Engineer: What is the target?

Analyst: A thermonuclease family protein from the Brucella/Ochrobactrum group, possibly just one domain of it.

Engineer: Its sequence is: MARVIDGDTISIRQQRVRIAAIDACEKKQSGLLHGETWPCGLVARSYLRKMIDGKHVSCRIVDVDRYNRSVGQCFLENKDIGLAMVRAGQAEAMLRYLPRNHGIDIADYGYAENEARERLLGIWAADVESPPLYNHIGIVE

The starting binder is a nanobody: QLQLVESGGGLVQAGGSMRLSCAASRNILGYVMGWHRQAPGKQRELVAKIASDKTYYADSVKGRFTISRDNTKNTVYLQMNSLKVEDTAVYYCAAEDLLTFDEYWGQGTQVTVSS

Computed backbone of the complex, before any changes:
């Protein structure tokens, strides 16, 4: 049974899994919609919870991040959960840190993100600042 | 519960213009507003969306249609210029609540473009 921690992190049998290839708003992060605070982190978490909370989710672990968390591509039956989050505008695609043999079809993620951005889905309807890339790879230009 | 009421539809000659209005029953600050249309025998399609200063237009209407909103009047508009027979459809106002993901729909207004 899956339990949602935040918009890109879940717990399966008490093990935390970071969903590969995506970056959702941090839990406490906010943006602006029509000049008013919009809690993008809580919204992303809520969207993921509606999709998968309490359901059987399987993850293929592809990496361990610098915080020693398992990083995996996760599925509800045959549905790629990370891709669904990007397609809904609830996460950005984050493809540059994937390990060499990740096995994920990354072209789908790019197309899903572009479509969500164009159609003003989720975060793309609001003014949301992405976290600095520094926090994800240590050094960002 | 948010209620949406469209108005302004009717018959117009090809090449003409028409402005649709969508009145909301309460303020629309927490919503992404949009227009969809459904032609006979076809699936409903998104025509335009507006959120803050951002807009989306379907390729078939770019350059001819303009969406706008007046938050003080809780109203969304669709200005349709250079109308074509292919624009004939029922036009629906829609609102998406970005906190709950609920969608709200108006009853629709008929737009008929004659040649």
């Amino acid at each position: 049974m899956a339990r949602v921690i935040d918009g890109d992190t879940i717990s399966i049998r008490q093990q935390r899994v970071r969903i590969a290839a995506i970056d959702a708003c941090e839990k406490k992060q906010s943006g602006l919609l029509h000049g008013e605070t919009w809690p993008c982190g809580l919204v992303a978490r809520s969207y993921l919870r509606k999709m998968i909370d309490g359901k059987h989710v399987s993850c293929r672990i592809v990496d361990v991040d610098r915080y020693n968390r398992s990083v995996g591509q996760c599925f509800l039956e045959n549905k790629d959960i990370g891709l669904a989050m990007v397609r809904a505008g609830q996460a950005e695609a984050m493809l540059r840190y994937l390990p060499r043999n990740h096995g994920i079809d990354i072209a789908d993620y790019g197309y899903a993100e572009n479509e969500a951005r164009e159609r003003l889905l989720g975060i793309w309807a609001a003014d949301v600042e992405s976290p600095p890339l520094y926090n994800h790879i240590g050094i960002v230009e | 519960q948010l209620q949406l009421v469209e108005s302004g539809g009717g018959l117009v000659q090809a090449g003409g213009s028409m402005r649709l209005s969508c009145a909301a029953s309460r303020n629309i600050l927490g919503y992404v507003m949009g227009w969809h249309r459904q032609a006979p025998g076809k699936q409903r399609e998104l025509v335009a969306k507006i959120a803050s200063d951002k807009t989306y237009y379907a390729d078939s209407v770019k350059g001819r249609f303009t969406i706008s909103r007046d938050n003080t009047k809780n109203t969304v508009y669709l200005q349709m210029n250079s109308l074509k027979v292919e624009d004939t459809a029922v036009y629906y106002c829609a609102a998406e609540d970005l906190l709950t993901f609920d969608e709200y729909w108006g009853q629709g207004t008929q737009v008929t473009v004659s040649s």

Where does it sit?

Analyst: On a site that combines the target's strands and loops around L33, H34 and W38, a helix bearing V43 to K50, and a stretch of helix and loop from E118 to D127. Numbering is sequential along each chain, with no antibody scheme. All structures and outcomes here come from a prediction model, not from experiments.

Engineer: The starting design is our reference until something beats it. What comes of the trial pairing L to F at position 99 with F to Y at position 101, in CDR3?

Analyst: Computed binding goes down sharply. F99 rests against the target's W38 and P39, as the leucine does. Y101 gains hydrogen bonds to the backbone of target V43 and Y47, but gives up the phenylalanine's packing against S46 and K50. That may be a poor trade, though neither mutation can be blamed alone.

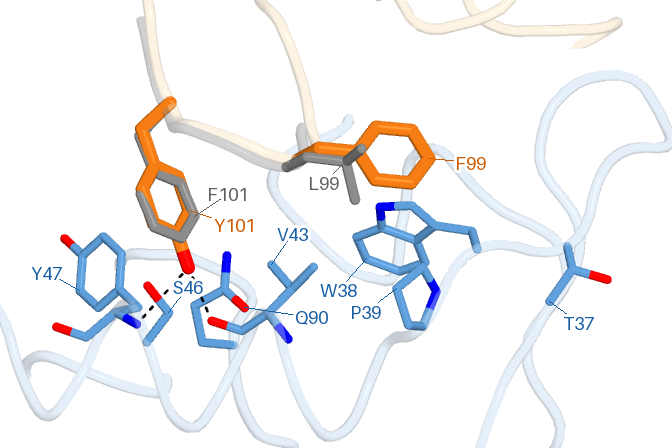
L to F at position 99 and F to Y at position 101, old side chains gray and new orange, with target residues including W38, V43 and Y47 in blue. Only one of the repeated predictions is pictured each time, with dashes for its possible hydrogen bonds; the discussion ignores those that don't recur across predictions.

Engineer: And in CDR1, L to G at position 29 with G to S at position 30?

Analyst: Predicted binding is about unchanged, so the reference stays. G29 keeps the backbone hydrogen bond to target H34 but loses the leucine's contact with E36, while S30 only grazes target L33 and H34.

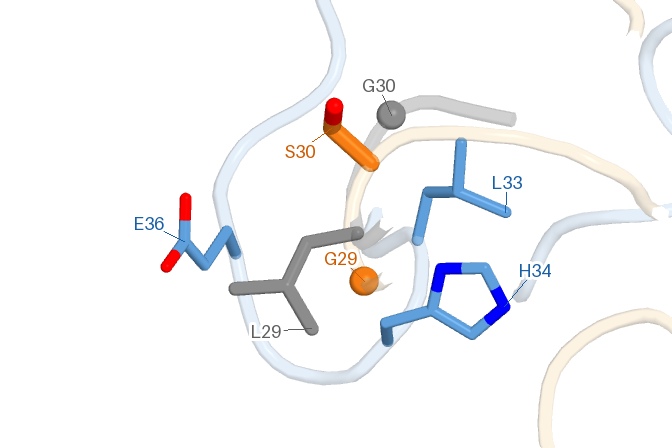
L to G at position 29 and G to S at position 30, with target L33, H34 and E36.

Engineer: What about L to G at position 29 alone?

Analyst: That is predicted to weaken binding. Both the packing against target E36 and the backbone hydrogen bond to H34 disappear. Glycine may leave the loop too flexible, and the previous trial suggests that serine next door compensates.

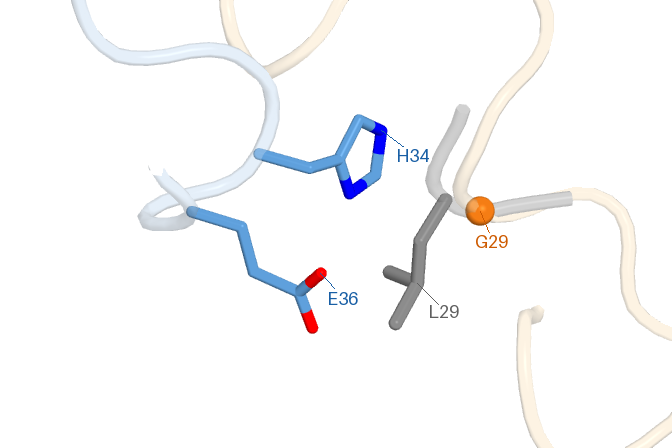
L to G at position 29, beside target H34 and E36.

Engineer: And L to Y at position 29?

Analyst: Computed binding goes down. Tyrosine keeps the backbone hydrogen bond but leans on target H34 instead of E36. Elsewhere, binder S52 gains packing with H34, and binder F101 loses touch with target S46. The larger ring may shift how the nanobody sits.

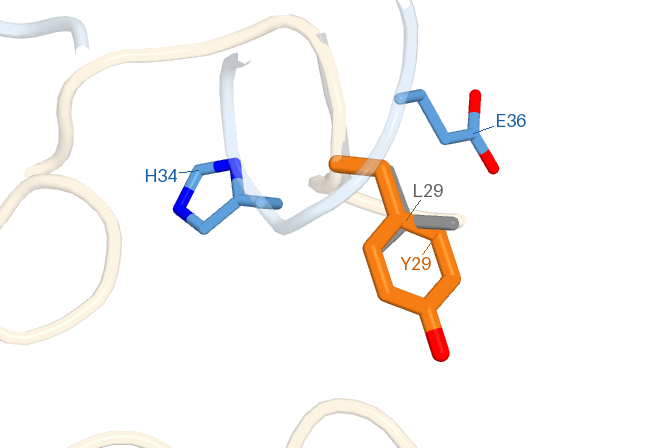
L to Y at position 29, beside target H34 and E36.

Engineer: In CDR2, what does S to G at position 52 do?

Analyst: The nanobody is less likely to bind, by the model. Serine hydrogen-bonds to target H34 through both backbone and side chain, and glycine keeps only the backbone bond. Binder L98 also loses its backbone bond to target W38, so the cost may extend beyond the missing hydroxyl.

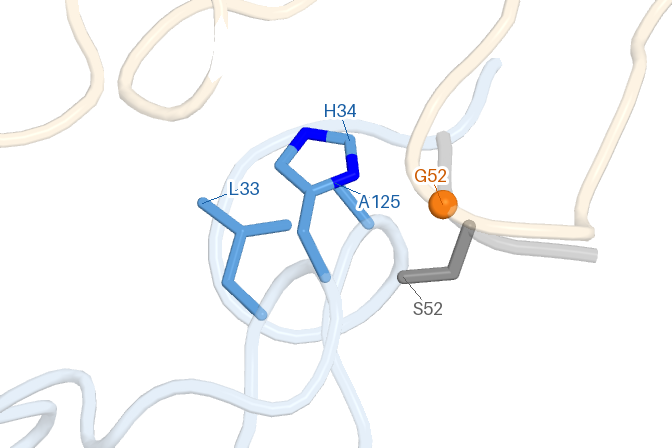
S to G at position 52, with target L33, H34 and A125.

Engineer: How does G to K at position 30 fare, in CDR1?

Analyst: Computed binding goes up, and this design becomes the reference. The contacts don't explain why: lysine, like glycine, merely brushes target L33, and binder L98 loses its packing there.

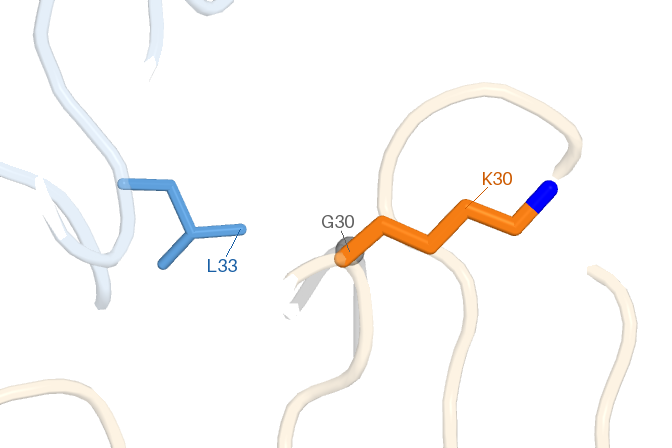
G to K at position 30, near target L33.

Engineer: With K30 in place, what about L to Y at position 99?

Analyst: The mutation is predicted to strengthen binding and is carried forward. In the reference, leucine lies against target P39. Tyrosine covers both W38 and P39 and hydrogen-bonds to the backbone of T37, while binder L98 regains target L33. A side chain that can both pack and hydrogen-bond seems to suit this spot.

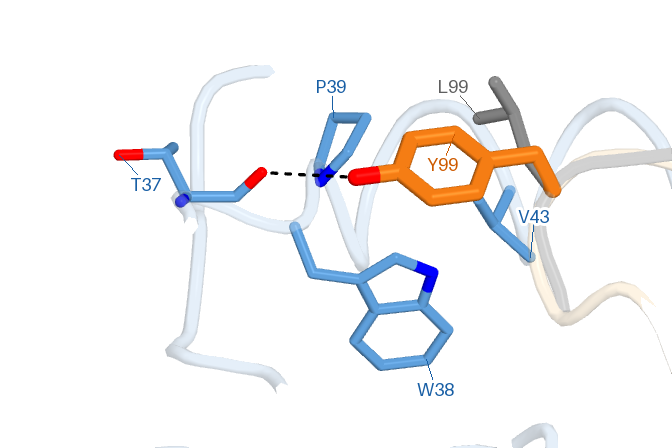
L to Y at position 99, with target T37, W38 and P39.

Engineer: What happens with K to A at position 54, in CDR2?

Analyst: Computed binding drops. Alanine still touches target L120, but cannot make the lysine's salt bridge with D127 or its hydrogen bond to the A126 backbone. Those polar links probably account for the difference.

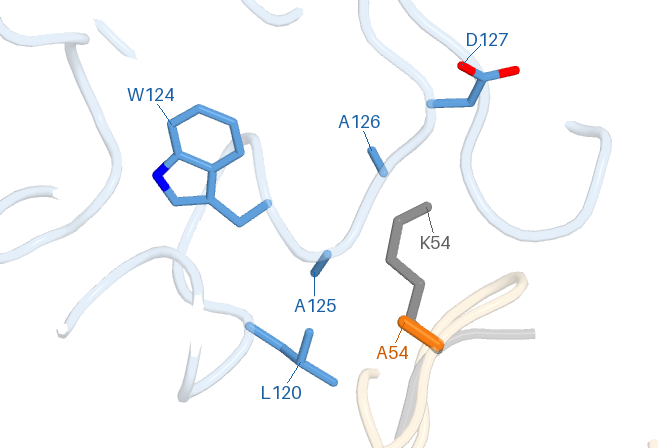
K to A at position 54, with target L120, A126 and D127.

Engineer: And K to Y at position 54?

Analyst: This too is predicted to weaken binding. Tyrosine lies across target L120, A125 and D127 and hydrogen-bonds to D127, yet the salt bridge and the bond to A126 are gone. Extra packing apparently cannot replace a positive charge beside that aspartate.

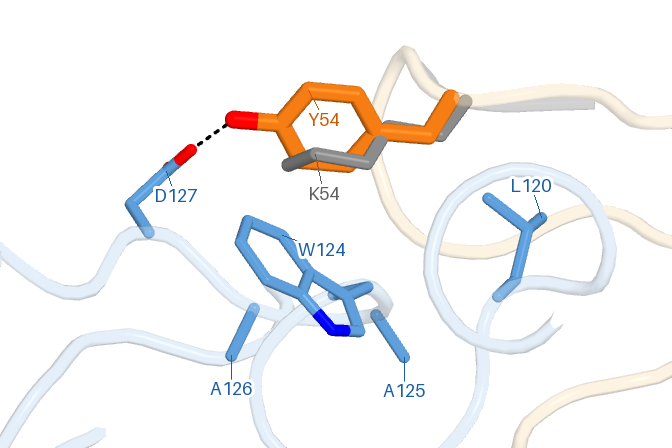
K to Y at position 54, with target L120, A125 and D127.

Engineer: What about K to Y at position 49, also in CDR2?

Analyst: By the model, the nanobody is far less likely to bind. Lysine donates a hydrogen bond to the backbone of target R119. The tyrosine variant cannot be placed reliably on the target, so its contacts are unknown. A rigid ring may not fit where the slender lysine reaches.

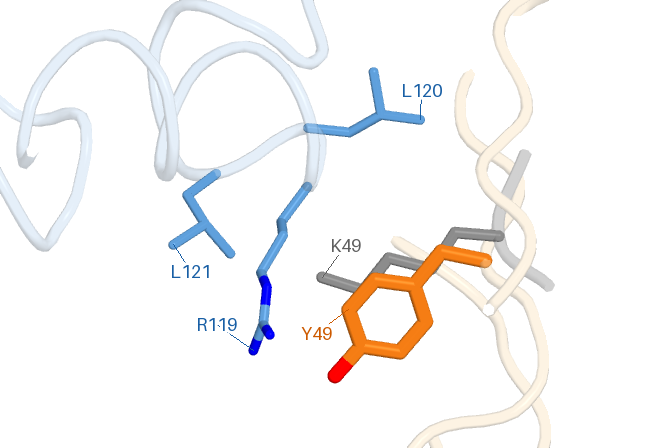
K to Y at position 49, with target R119, L120 and L121.

Engineer: Suppose a trial combines S to N at position 52 with Y to T at position 99?

Analyst: Computed binding goes up, and both mutations join K30 in the reference. N52 retains the serine's hydrogen bonds with target H34, adds others to D127 and the L32 backbone, and nestles against L33. Its amide appears to bridge two separate stretches of the target. T99 exchanges the tyrosine's contacts for a hydrogen bond to target W38 and packing with V43. Either mutation, or both, could supply the gain.

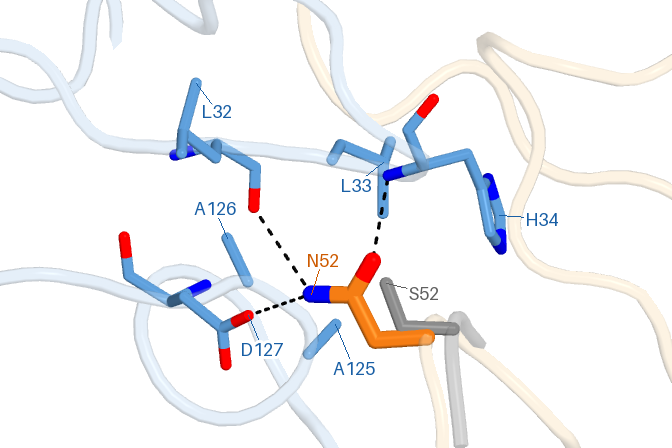
S to N at position 52, with target L32, L33, H34 and D127.

Engineer: What about K to W at position 30 together with L to F at position 98?

Analyst: The pair is predicted to weaken binding greatly. W30 reaches target E36, where lysine only skims L33. F98 keeps the leucine's contacts and adds target L121, and binder V32 now meets target L33. However, binder T99 loses its hydrogen bond to target W38. The added bulk may distort the fit despite the extra packing, but the two mutations' effects can't be separated.

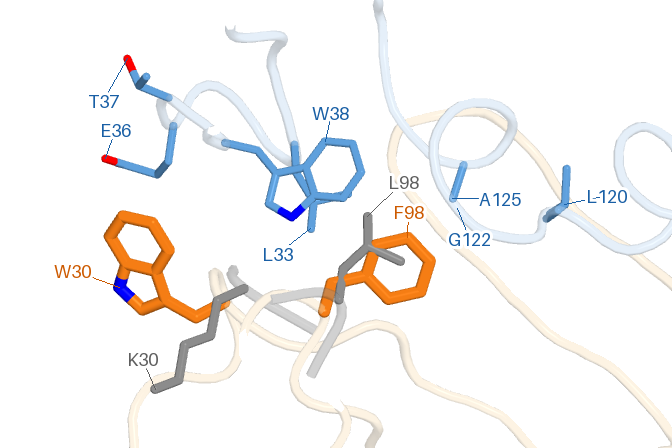
K to W at position 30 and L to F at position 98, with target L33, E36 and W38.

Engineer: And Y to V at position 31, in CDR1?

Analyst: Computed binding holds about level, and the reference stands. Either residue makes only glancing contact with target L33 and H34, which suggests the ring contributes little to the interface.

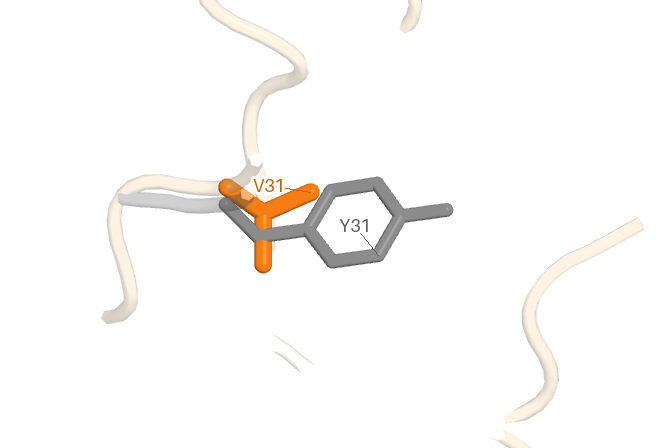
Y to V at position 31, with no target residue close enough to draw.

Engineer: How about Y to L at position 56, in CDR2?

Analyst: The model makes this variant less likely to bind. Leucine sits against target R119 and L120 just as tyrosine does, and binder K49 even gains contact with L120, so the contacts offer no clear cause. The broad, flat ring may simply cover that surface better.

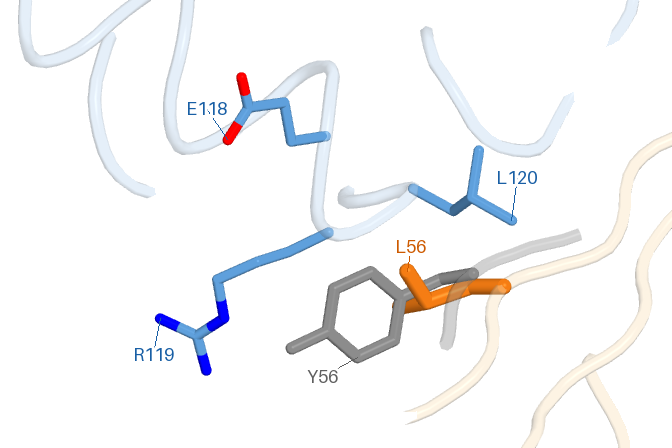
Y to L at position 56, with target E118, R119 and L120.

Engineer: What does L to I at position 29 do?

Analyst: It leaves predicted binding much the same and isn't kept. Isoleucine preserves the backbone hydrogen bond to target H34 and the packing with H34 and E36, as fits a side chain of similar size and greasiness.

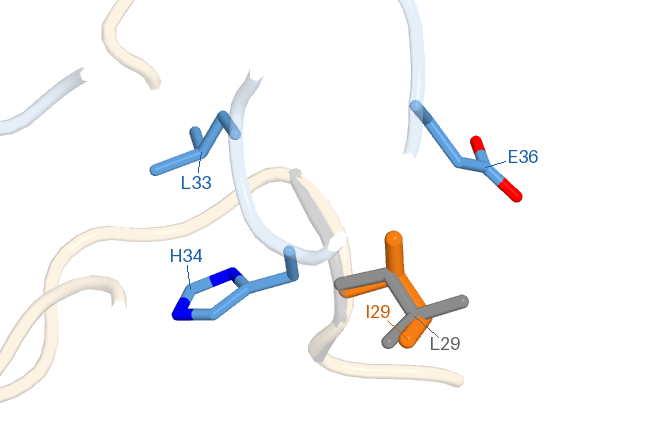
L to I at position 29, with target L33, H34 and E36.

Engineer: And L to I at position 98, in CDR3?

Analyst: Computed binding hardly moves, so leucine stays. Isoleucine still meets target L33 and W38, but loses G122, A125 and the backbone hydrogen bond to W38. The retained hydrophobic contacts may be the ones that matter most here.

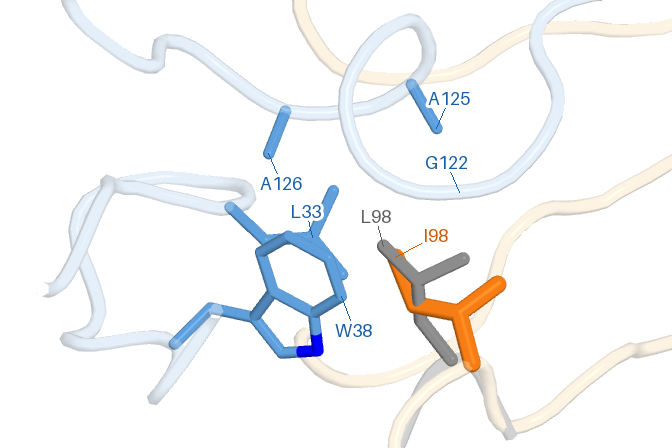
L to I at position 98, with target L33, W38, G122 and A125.

Engineer: What about K to W at position 49?

Analyst: Computed binding falls steeply. As with tyrosine, the model finds no trustworthy arrangement for the complex. Both aromatics remove the amine that bonds to the target's R119 backbone and both add bulk, so either change could be responsible.

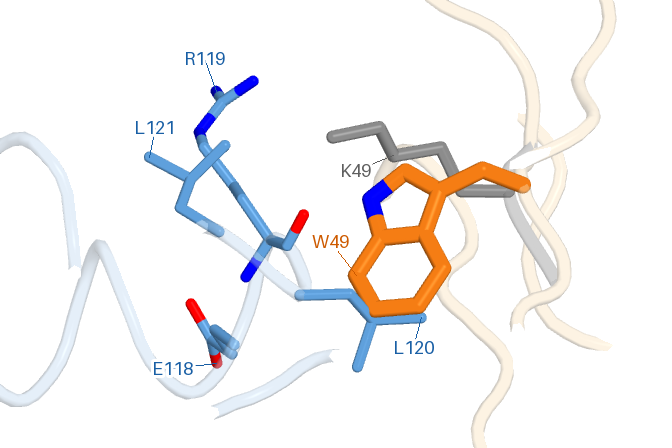
K to W at position 49, laid onto the earlier design's pose, with target E118, R119, L120 and L121.

Engineer: Which design is best overall?

Analyst: The one carrying G to K at position 30, S to N at position 52 and L to T at position 99, the last by way of tyrosine. Its computed binding is far above the start's, and its interface is predicted with confidence. Its sequence is: QLQLVESGGGLVQAGGSMRLSCAASRNILKYVMGWHRQAPGKQRELVAKIANDKTYYADSVKGRFTISRDNTKNTVYLQMNSLKVEDTAVYYCAAEDLTTFDEYWGQGTQVTVSS

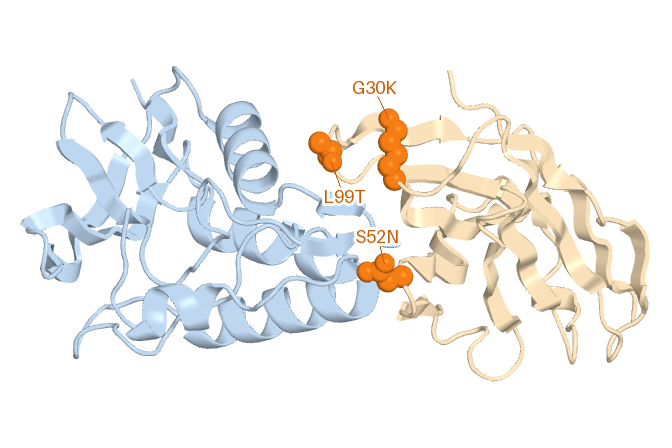
The final complex, target pale blue and binder pale orange, with side chains that differ from the start as orange spheres.

Engineer: So what does this target want from a binder?

Analyst: In CDR2, the predictions favor polar side chains that reach the target's backbone and D127: lysine at 49 for the R119 backbone, lysine at 54 for the salt bridge, and a hydrogen-bonding residue at 52 beside H34. They also prefer tyrosine to leucine at 56, over target R119 and L120.

In CDR3, they favor leucine or isoleucine at 98 against target L33 and W38, and a residue at 99 that both packs and hydrogen-bonds, though T99 is supported only together with N52. In CDR1, leucine or isoleucine suits 29, and lysine is favored over glycine at 30 for no evident reason. The binder's T100 and F101 contact the helix around target K50, and its framework R69 engages target H34, but none is tested alone.

The predictions argue against aromatics at 49, losing the charge at 54, glycine at 52, and tyrosine or an uncompensated glycine at 29. They also disfavor the paired aromatic mutations at 30 and 98 and at 99 and 101. At this site, added bulk alone is no dependable route to stronger predicted binding.